The starting design is an 86-residue helical minibinder that rests its second and third helices against the target, an Hpt domain-containing protein from Desulfocapsaceae.

Target sequence: MATAEWNTGCMAIPKEERIEQIQEYLVEKFHLPREQISEMLPNFIGALVSHMDKLDVAFRSGDLIALGRAGHTMKGALLNLGINDCVDIAFELEQKGKAMDTTTDYSALLGELRERLGGLIR

Starting design: SSEERRRRRRAIRSLKRVKRLLRRLIRRLRRRRSRRARRLRRVAENLLRIAEEYERYLRRSDDDDAEAKAEAYIEIAGFAYKRIAA

Co-folded model of the target and the binder:
């Protein structure tokens, strides 16, 4: 049990490994040459950073409905890039925000999302 | 549901607008002969192709996440368009 917590380093995937996973997914999904995907990748990452910023803005505003909508959009962005290990967090933000759930620790969810994305969005 | 259908139609309209912007950008970049302009044109052409794929996906798929994926892509394409067109 304790050793499983030691292995949480898998949650902080190195940026280069994350990028390779995204590239492989997009090549398969869109049937584009890897070189073409590589040229587009800065735009995909930049948009992901923008979505993370929008989640932060919505959270700071206290508008839980807006946060839920931002969660919906982040879920879509993660699915588009094949970043499946983060989708559950975006989905929870969407569902809890839309429900106006005041018992959810949204700051913790946002922090965990940022941690899992790691160097990709830094 | 009628709300989901409404969101899908809105996303389709937004994709059509994105495609028009990308087509115009591609035409402008085609007039340039630099290596940078050719690279940027290639990116815009790929974004256009992907936008076409998302439009078809919205029209044909019963995937509950289709609208979310399309709206997120519209924001990606908008971000990319502004960087290329600047």
């Amino acid at each position: 049990m304790a050793t499983a917590e030691w292995n949480t380093g898998c949650m902080a995937i190195p940026k280069e490994e994350r990028i390779e996973q995204i590239q492989e997914y997009l090549v398969e999904k869109f049937h584009l040459p890897r070189e073409q995907i590589s040229e587009m990748l800065p735009n995909f990452i930049g948009a992901l950073v923008s979505h993370m910023d929008k989640l932060d803005v919505a959270f700071r505003s206290g508008d839980l409905i807006a946060l839920g909508r931002a969660g919906h959009t982040m879920k879509g962005a993660l699915l588009n890039l094949g970043i499946n290990d983060c989708v559950d967090i975006a989905f929870e933000l969407e569902q809890k925000g839309k429900a106006m759930d005041t018992t959810t620790d949204y700051s913790a969810l946002l922090g965990e999302l940022r941690e899992r994305l790691g160097g990709l969005i830094r | 549901s009628s709300e989901e259908r409404r969101r899908r139609r809105r996303a389709i309209r937004s994709l059509k607008r994105v495609k028009r912007l990308l087509r115009r950008l591609i035409r402008r970049l085609r007039r340039r002969r630099s290596r940078r302009a050719r690279r940027l044109r290639r990116v815009a052409e790929n974004l256009l192709r992907i936008a076409e794929e998302y439009e078809r996906y919205l029209r044909r798929s019963d995937d509950d996440d289709a609208e979310a994926k399309a709206e997120a892509y519209i924001e990606i394409a908008g971000f990319a368009y502004k960087r290329i067109a600047a």

Binder helix 2 covers the target's hydrophobic Phe30, Leu32 and Met40. Helix 3 runs from target Lys75 and Leu79, across Gly76 and Ala77, to Asn43, Phe44 and Ala47. All structures and outcomes here are computed predictions, and real binding may differ. Each variant is made from, and compared with, the best design so far, called the template.

With Ile50Ala/Ala68Ser, the modelled interface deteriorates severely. In the template, binder Ile50 lies against target Phe30 and Met40, and binder Ala68 against target His72. The variant cannot be placed reliably, so its contacts are unknown. Lost hydrophobic bulk at position 50 is a plausible cause, but the serine could also contribute.

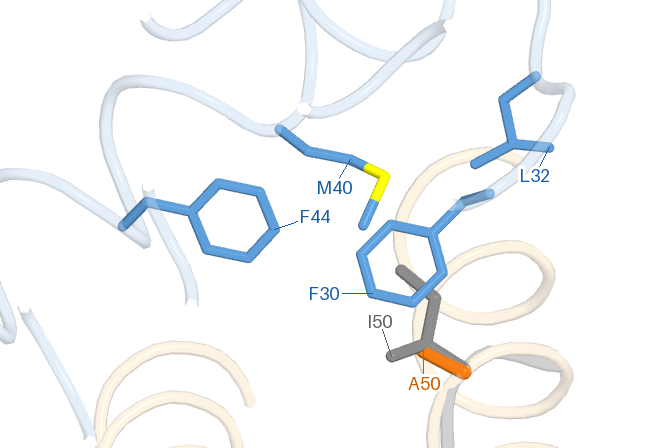
Ile50Ala overlaid on the template's pose near target Phe30, Leu32, Met40 and Phe44, with the old side chain gray, the new one orange and target residues blue. In every panel, a dashed line is a polar contact in that particular model; only those that persist from model to model count as bonds in the text.

Ala72Ser is predicted to be advantageous and becomes the template. The binder's alanine sat against target Gly76 and Ala77. Serine stays against Ala77 and adds a hydrogen bond to target His51, while binder Arg39 comes into contact with target Glu39. The hydroxyl probably helps by finding a polar partner while taking up little room.

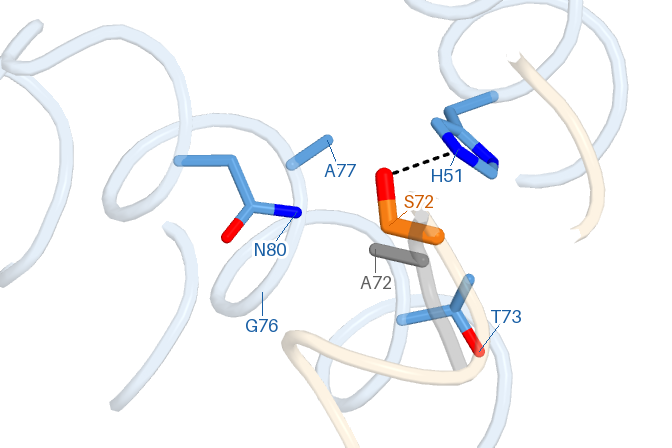
Ala72Ser with target His51, Thr73, Gly76, Ala77 and Asn80.

Ala80Leu lowers predicted affinity and is dropped. Alanine touched target Asn43, whereas leucine meets target Met40. Binder Arg39 and Arg42 lose hold of target Glu39, and binder Asp64 gains a hydrogen bond to target His72 but approaches the target's like-charged Glu94. The larger side chain may disturb how the helices settle.

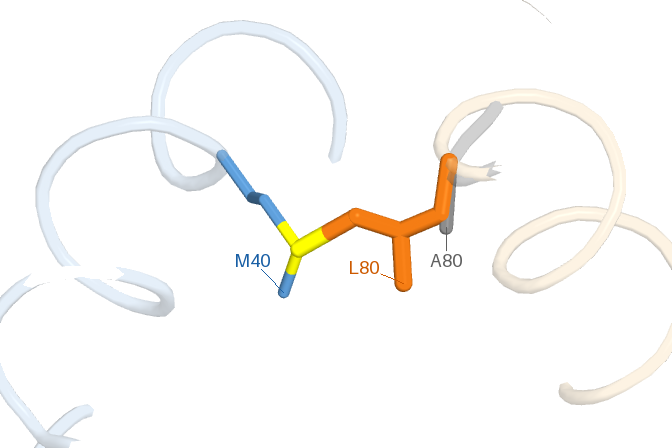
Ala80Leu beside target Met40, with the old binder overlaid on the new pose.

Arg49Ile/Ser72Thr is predicted to be highly damaging. Binder Arg49 only grazed target Phe30 and Leu32, and isoleucine makes no lasting contact. Binder Thr72 still meets target Ala77 but lacks the hydrogen bond to His51, and the salt bridge from binder Arg42 to target Glu39 disappears. Threonine's extra methyl may fit poorly where the helices run so close, though the two replacements cannot be separated.

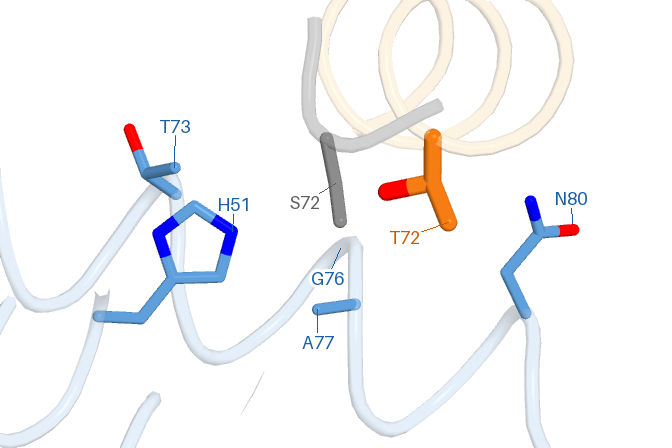
Ser72Thr with target His51, Gly76, Ala77 and Asn80.

Val43Thr/Leu47Phe improves the modelled interface, and both replacements are carried forward. Binder position 43 trades contact with target Glu39 for a hydrogen bond to Gln36, and position 47 now offers target Met40 an aromatic ring, often a good partner for methionine. The binder repositions, bringing its Ser72 into a hydrogen bond with target Asn80 and giving up its Arg42 salt bridge. The gain could come from either replacement or both.

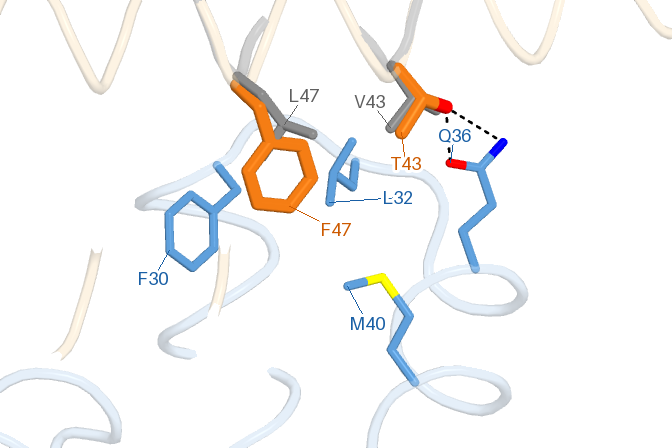
Val43Thr/Leu47Phe with target Phe30, Leu32, Gln36 and Met40, the old binder overlaid on the new pose.

For Lys69His, predicted affinity is much lower, so the template stands. The binder's lysine touched target Leu79 and made a backbone hydrogen bond to Asn80. Histidine keeps both and bonds further to Asn80, but the binder moves, and its Ser72 no longer nestles against target Gly76 and Asn80. A rigid ring here may win local contacts at the expense of the neighbouring fit.

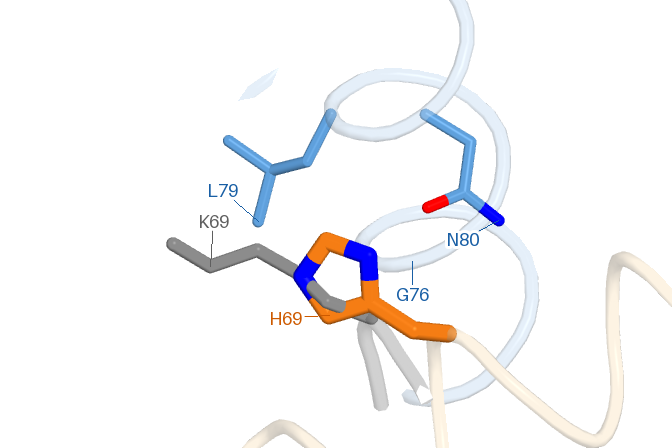
Lys69His with target Gly76, Leu79 and Asn80.

Ile76Met gives higher predicted affinity and joins the template. Methionine retains isoleucine's contact with target Phe44 and also reaches target Asn80. Its longer, unbranched side chain probably fills the space between them better.

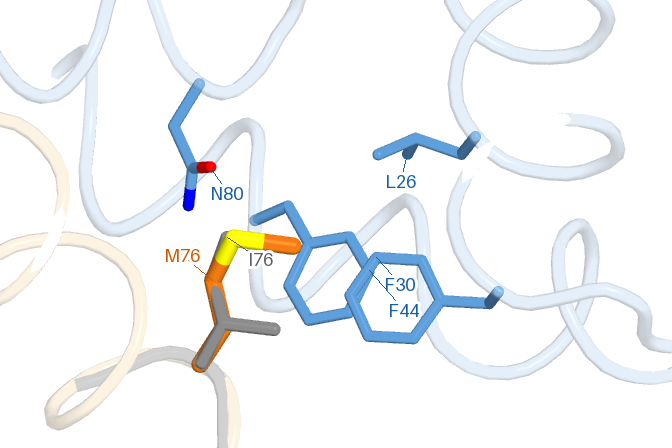
Ile76Met with target Leu26, Phe30, Phe44 and Asn80.

Under Ile50Val/Asp65Glu/Met76Arg, the modelled interface deteriorates sharply, leaving no dependable binding arrangement. In the template, binder Ile50 touches target Phe30, binder Asp65 pairs with target Lys75, and binder Met76 lies against target Phe44 and Asn80. Putting arginine's charge in a largely hydrophobic site is a likely problem, although the shorter valine and longer glutamate may share the blame.

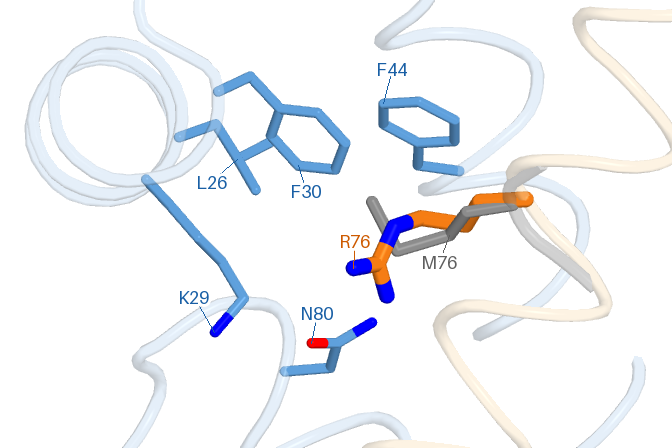
Met76Arg overlaid on the template's pose near target Leu26, Lys29, Phe30, Phe44 and Asn80.

Tyr73Phe is predicted to be very damaging on this template and is not kept. Either ring only brushes target Asn80, so the local contacts do not explain the result. The binder does shift, separating its Ser72 from target Asn80 and its Phe79 from target Phe44. Those losses may outweigh gains such as binder Phe47 reaching Phe44.

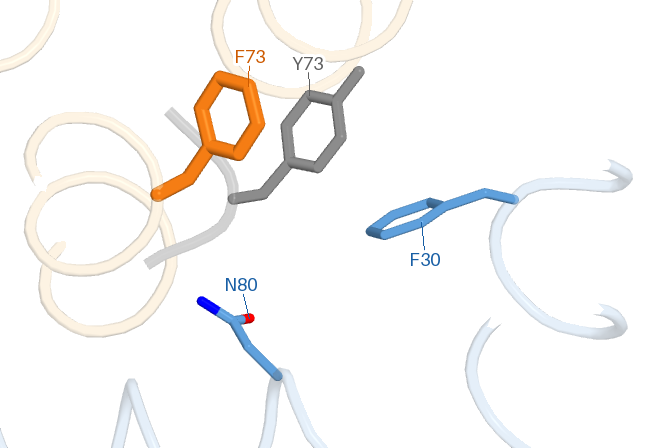
Tyr73Phe with target Phe30 and Asn80.

Asn46Arg leaves predicted affinity about the same, and the template is retained. Asparagine touched only target Leu32. Arginine extends along that loop and hydrogen bonds to target His31 and the backbone of Phe30. Binder Arg49 loses its own bond to that backbone, so one arginine may largely be standing in for another. New salt bridges elsewhere bring no clear benefit.

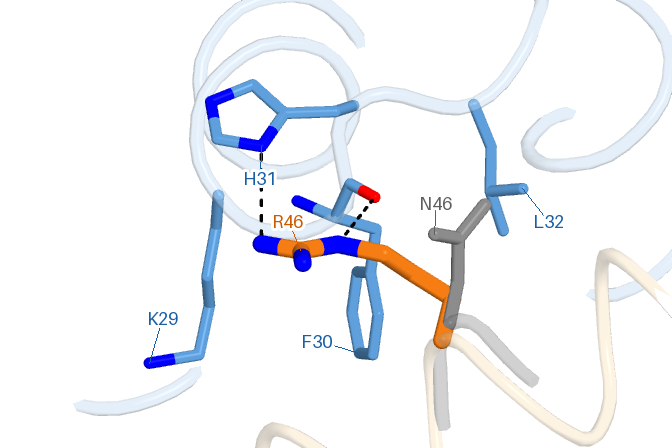
Asn46Arg with target Lys29, Phe30, His31 and Leu32.

With Asn46Arg/Lys69Ala/Tyr73Phe, the modelled interface improves, and all three enter the template. Binder Arg46 spreads over target Phe30, His31 and Leu32. Binder Ala69 only skims target Leu79, where lysine made firm contact, and binder Phe73 now rests on target Phe30. Alone, Asn46Arg was neutral and Tyr73Phe very harmful in the predictions. Shortening residue 69 may let the phenylalanine settle differently, but Lys69Ala is not tested alone, so the credit belongs to the combination.

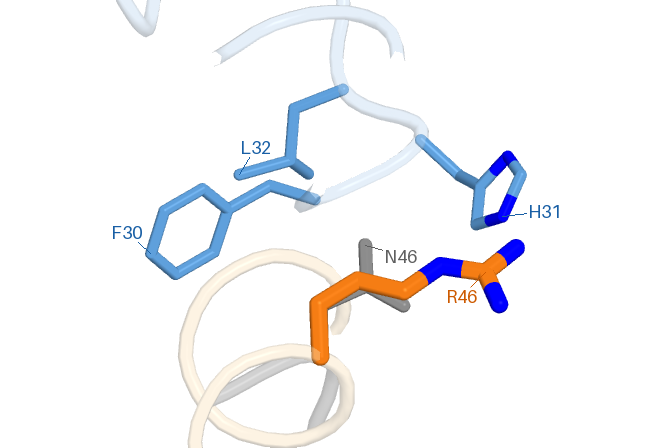
Asn46Arg with target Phe30, His31 and Leu32.

Phe79Leu is predicted to be tolerated, with no gain to carry forward. Leucine keeps the ring's contacts with target Asn43 and Phe44 but misses Ala47. A somewhat smaller hydrophobic side chain appears sufficient here.

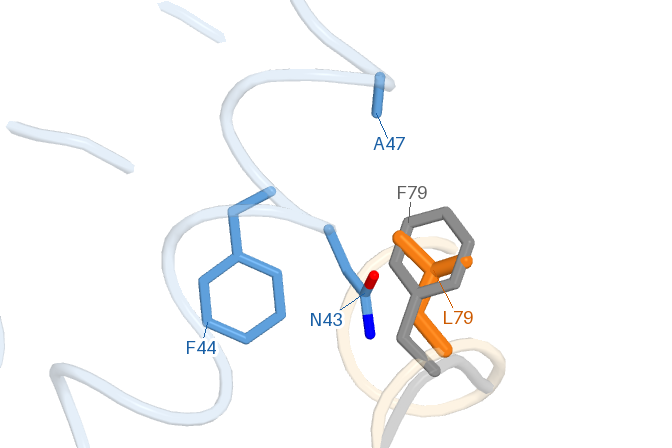
Phe79Leu with target Asn43, Phe44 and Ala47.

For Leu40Tyr/Thr43Val, predicted affinity is essentially unchanged, and the template stays. Binder position 40 has no persistent target contact with either side chain. Valine at 43 gives up the hydrogen bond to target Gln36 but keeps Leu32 and adds Met40, so hydrophobic contact may make up for the polar one.

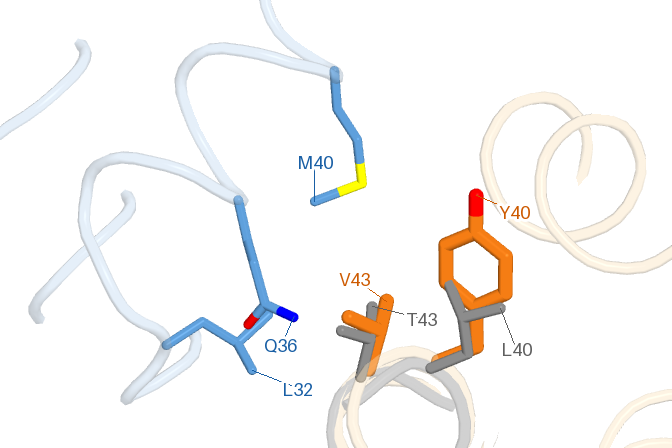
Leu40Tyr/Thr43Val with target Leu32, Gln36 and Met40.

Leu40Tyr/Thr43Val/Ile74Val is predicted to be neutral and is not adopted. Binder positions 40 and 74 do not engage the target before or after, while Val43 lies against the target's Leu32, Gln36 and Met40. Threonine's hydrogen bond again seems dispensable in this template.

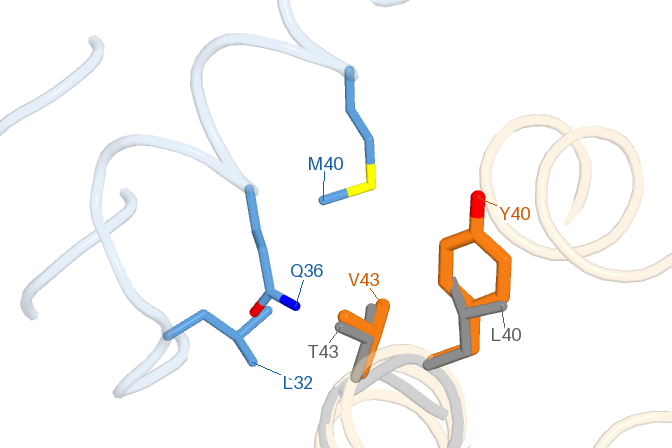
The Leu40Tyr and Thr43Val replacements with target Leu32, Gln36 and Met40.

Leu40Tyr alone makes little difference to the modelled interface, and leucine stays. Neither side chain holds a contact with the target. This suggests that Leu40Tyr was not masking an effect of Thr43Val when the two were paired.

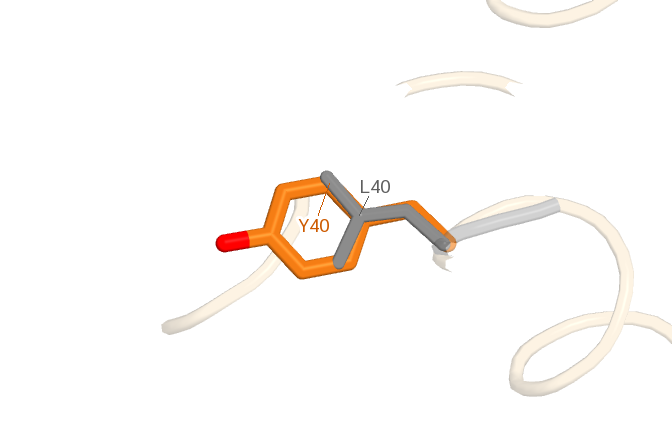
Leu40Tyr, with no target residue near enough to be drawn.

Glu3Asp/Ala69Ser is predicted to be tolerated, without displacing the template. Binder Glu3 formed a salt bridge with target Arg69, which the shorter aspartate hardly reaches. Serine at 69, like alanine, only skirts target Gly76, Leu79 and Asn80. The salt bridge probably contributes little, unless the serine offsets its loss.

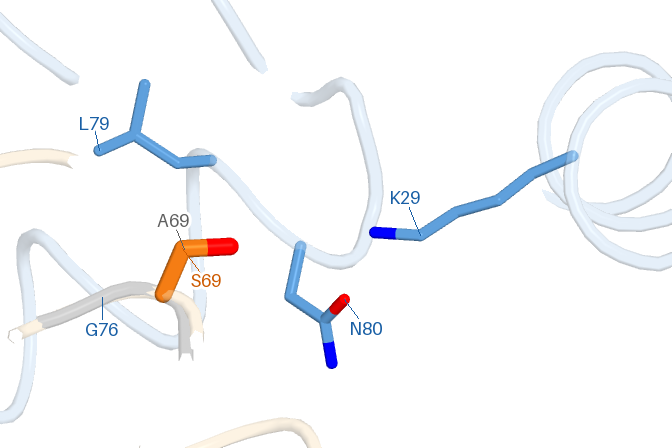
Ala69Ser with target Lys29, Gly76, Leu79 and Asn80.

Glu75Tyr lowers predicted affinity greatly and is rejected. The binder's glutamate hydrogen bonded to target His51. Tyrosine lies against target Ala47 instead, and binder Phe79 loses contact with target Phe44. The ring probably both removes a useful polar pairing and crowds the next helical turn.

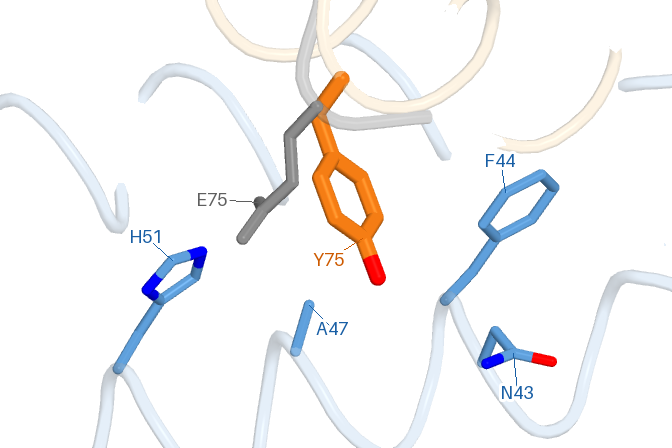
Glu75Tyr with target Asn43, Phe44, Ala47 and His51.

With Asp65Glu/Glu75Asp/Arg83Leu, the modelled interface deteriorates, and none of the three is kept. Binder Glu65 still touches target Leu79 but loses the salt bridge to Lys75. Binder Asp75 falls short of target His51, and binder Leu83 touches target Glu39 without being able to pair with its charge. The individual costs are unknown, but conserving a charge evidently need not conserve a contact.

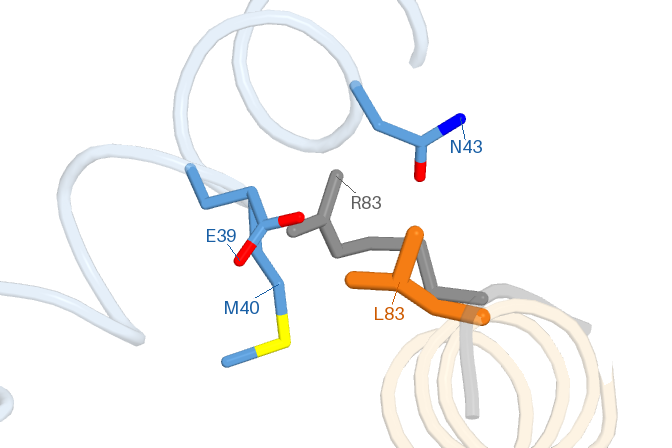
Arg83Leu with target Glu39, Met40 and Asn43.

The best design overall is Val43Thr/Asn46Arg/Leu47Phe/Lys69Ala/Ala72Ser/Tyr73Phe/Ile76Met. Its interface is confidently modelled and is predicted to be far better than that of the starting design.

Final design: SSEERRRRRRAIRSLKRVKRLLRRLIRRLRRRRSRRARRLRRTAERFLRIAEEYERYLRRSDDDDAEAAAESFIEMAGFAYKRIAA

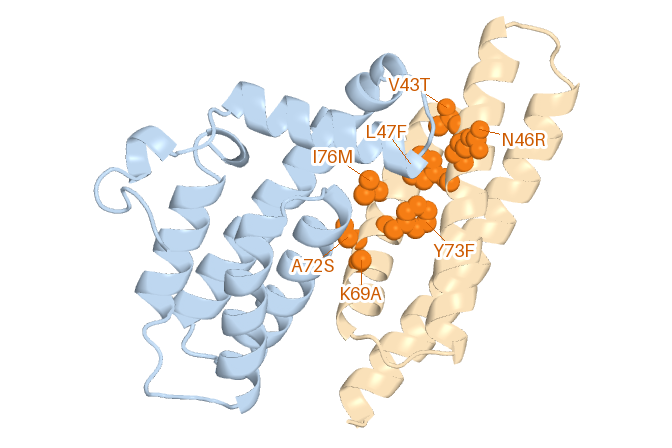
The whole final complex, with the target pale blue, the binder pale orange and the side chains that differ from the start as orange spheres.

Against this target, the predictions favor a hydrophobic centre covering Phe30, Met40 and Phe44. The binder supplies it with Phe47, Ile50, Phe73 and a flexible Met76, plus phenylalanine or leucine at 79. Phe73 depends on context, having been accepted only alongside Arg46 and a small residue at 69. Where helix 3 passes target Gly76 and Asn80, the predictions prefer a small hydrogen-bonding serine at binder position 72, with alanine or serine at 69.

Around that centre, they favor polar side chains of matching reach: binder Glu75 for target His51 and, less certainly, binder Asp65 for target Lys75 and binder Arg83 for target Glu39. Binder position 43 takes threonine or valine, and positions 40 and 74 seem to matter little. The replacements to avoid are histidine at 69, tyrosine at 75 and leucine at 80. On the evidence of combined replacements only, the predictions also disfavor a smaller residue at 50, a branched one at 72 and a charged one at 76.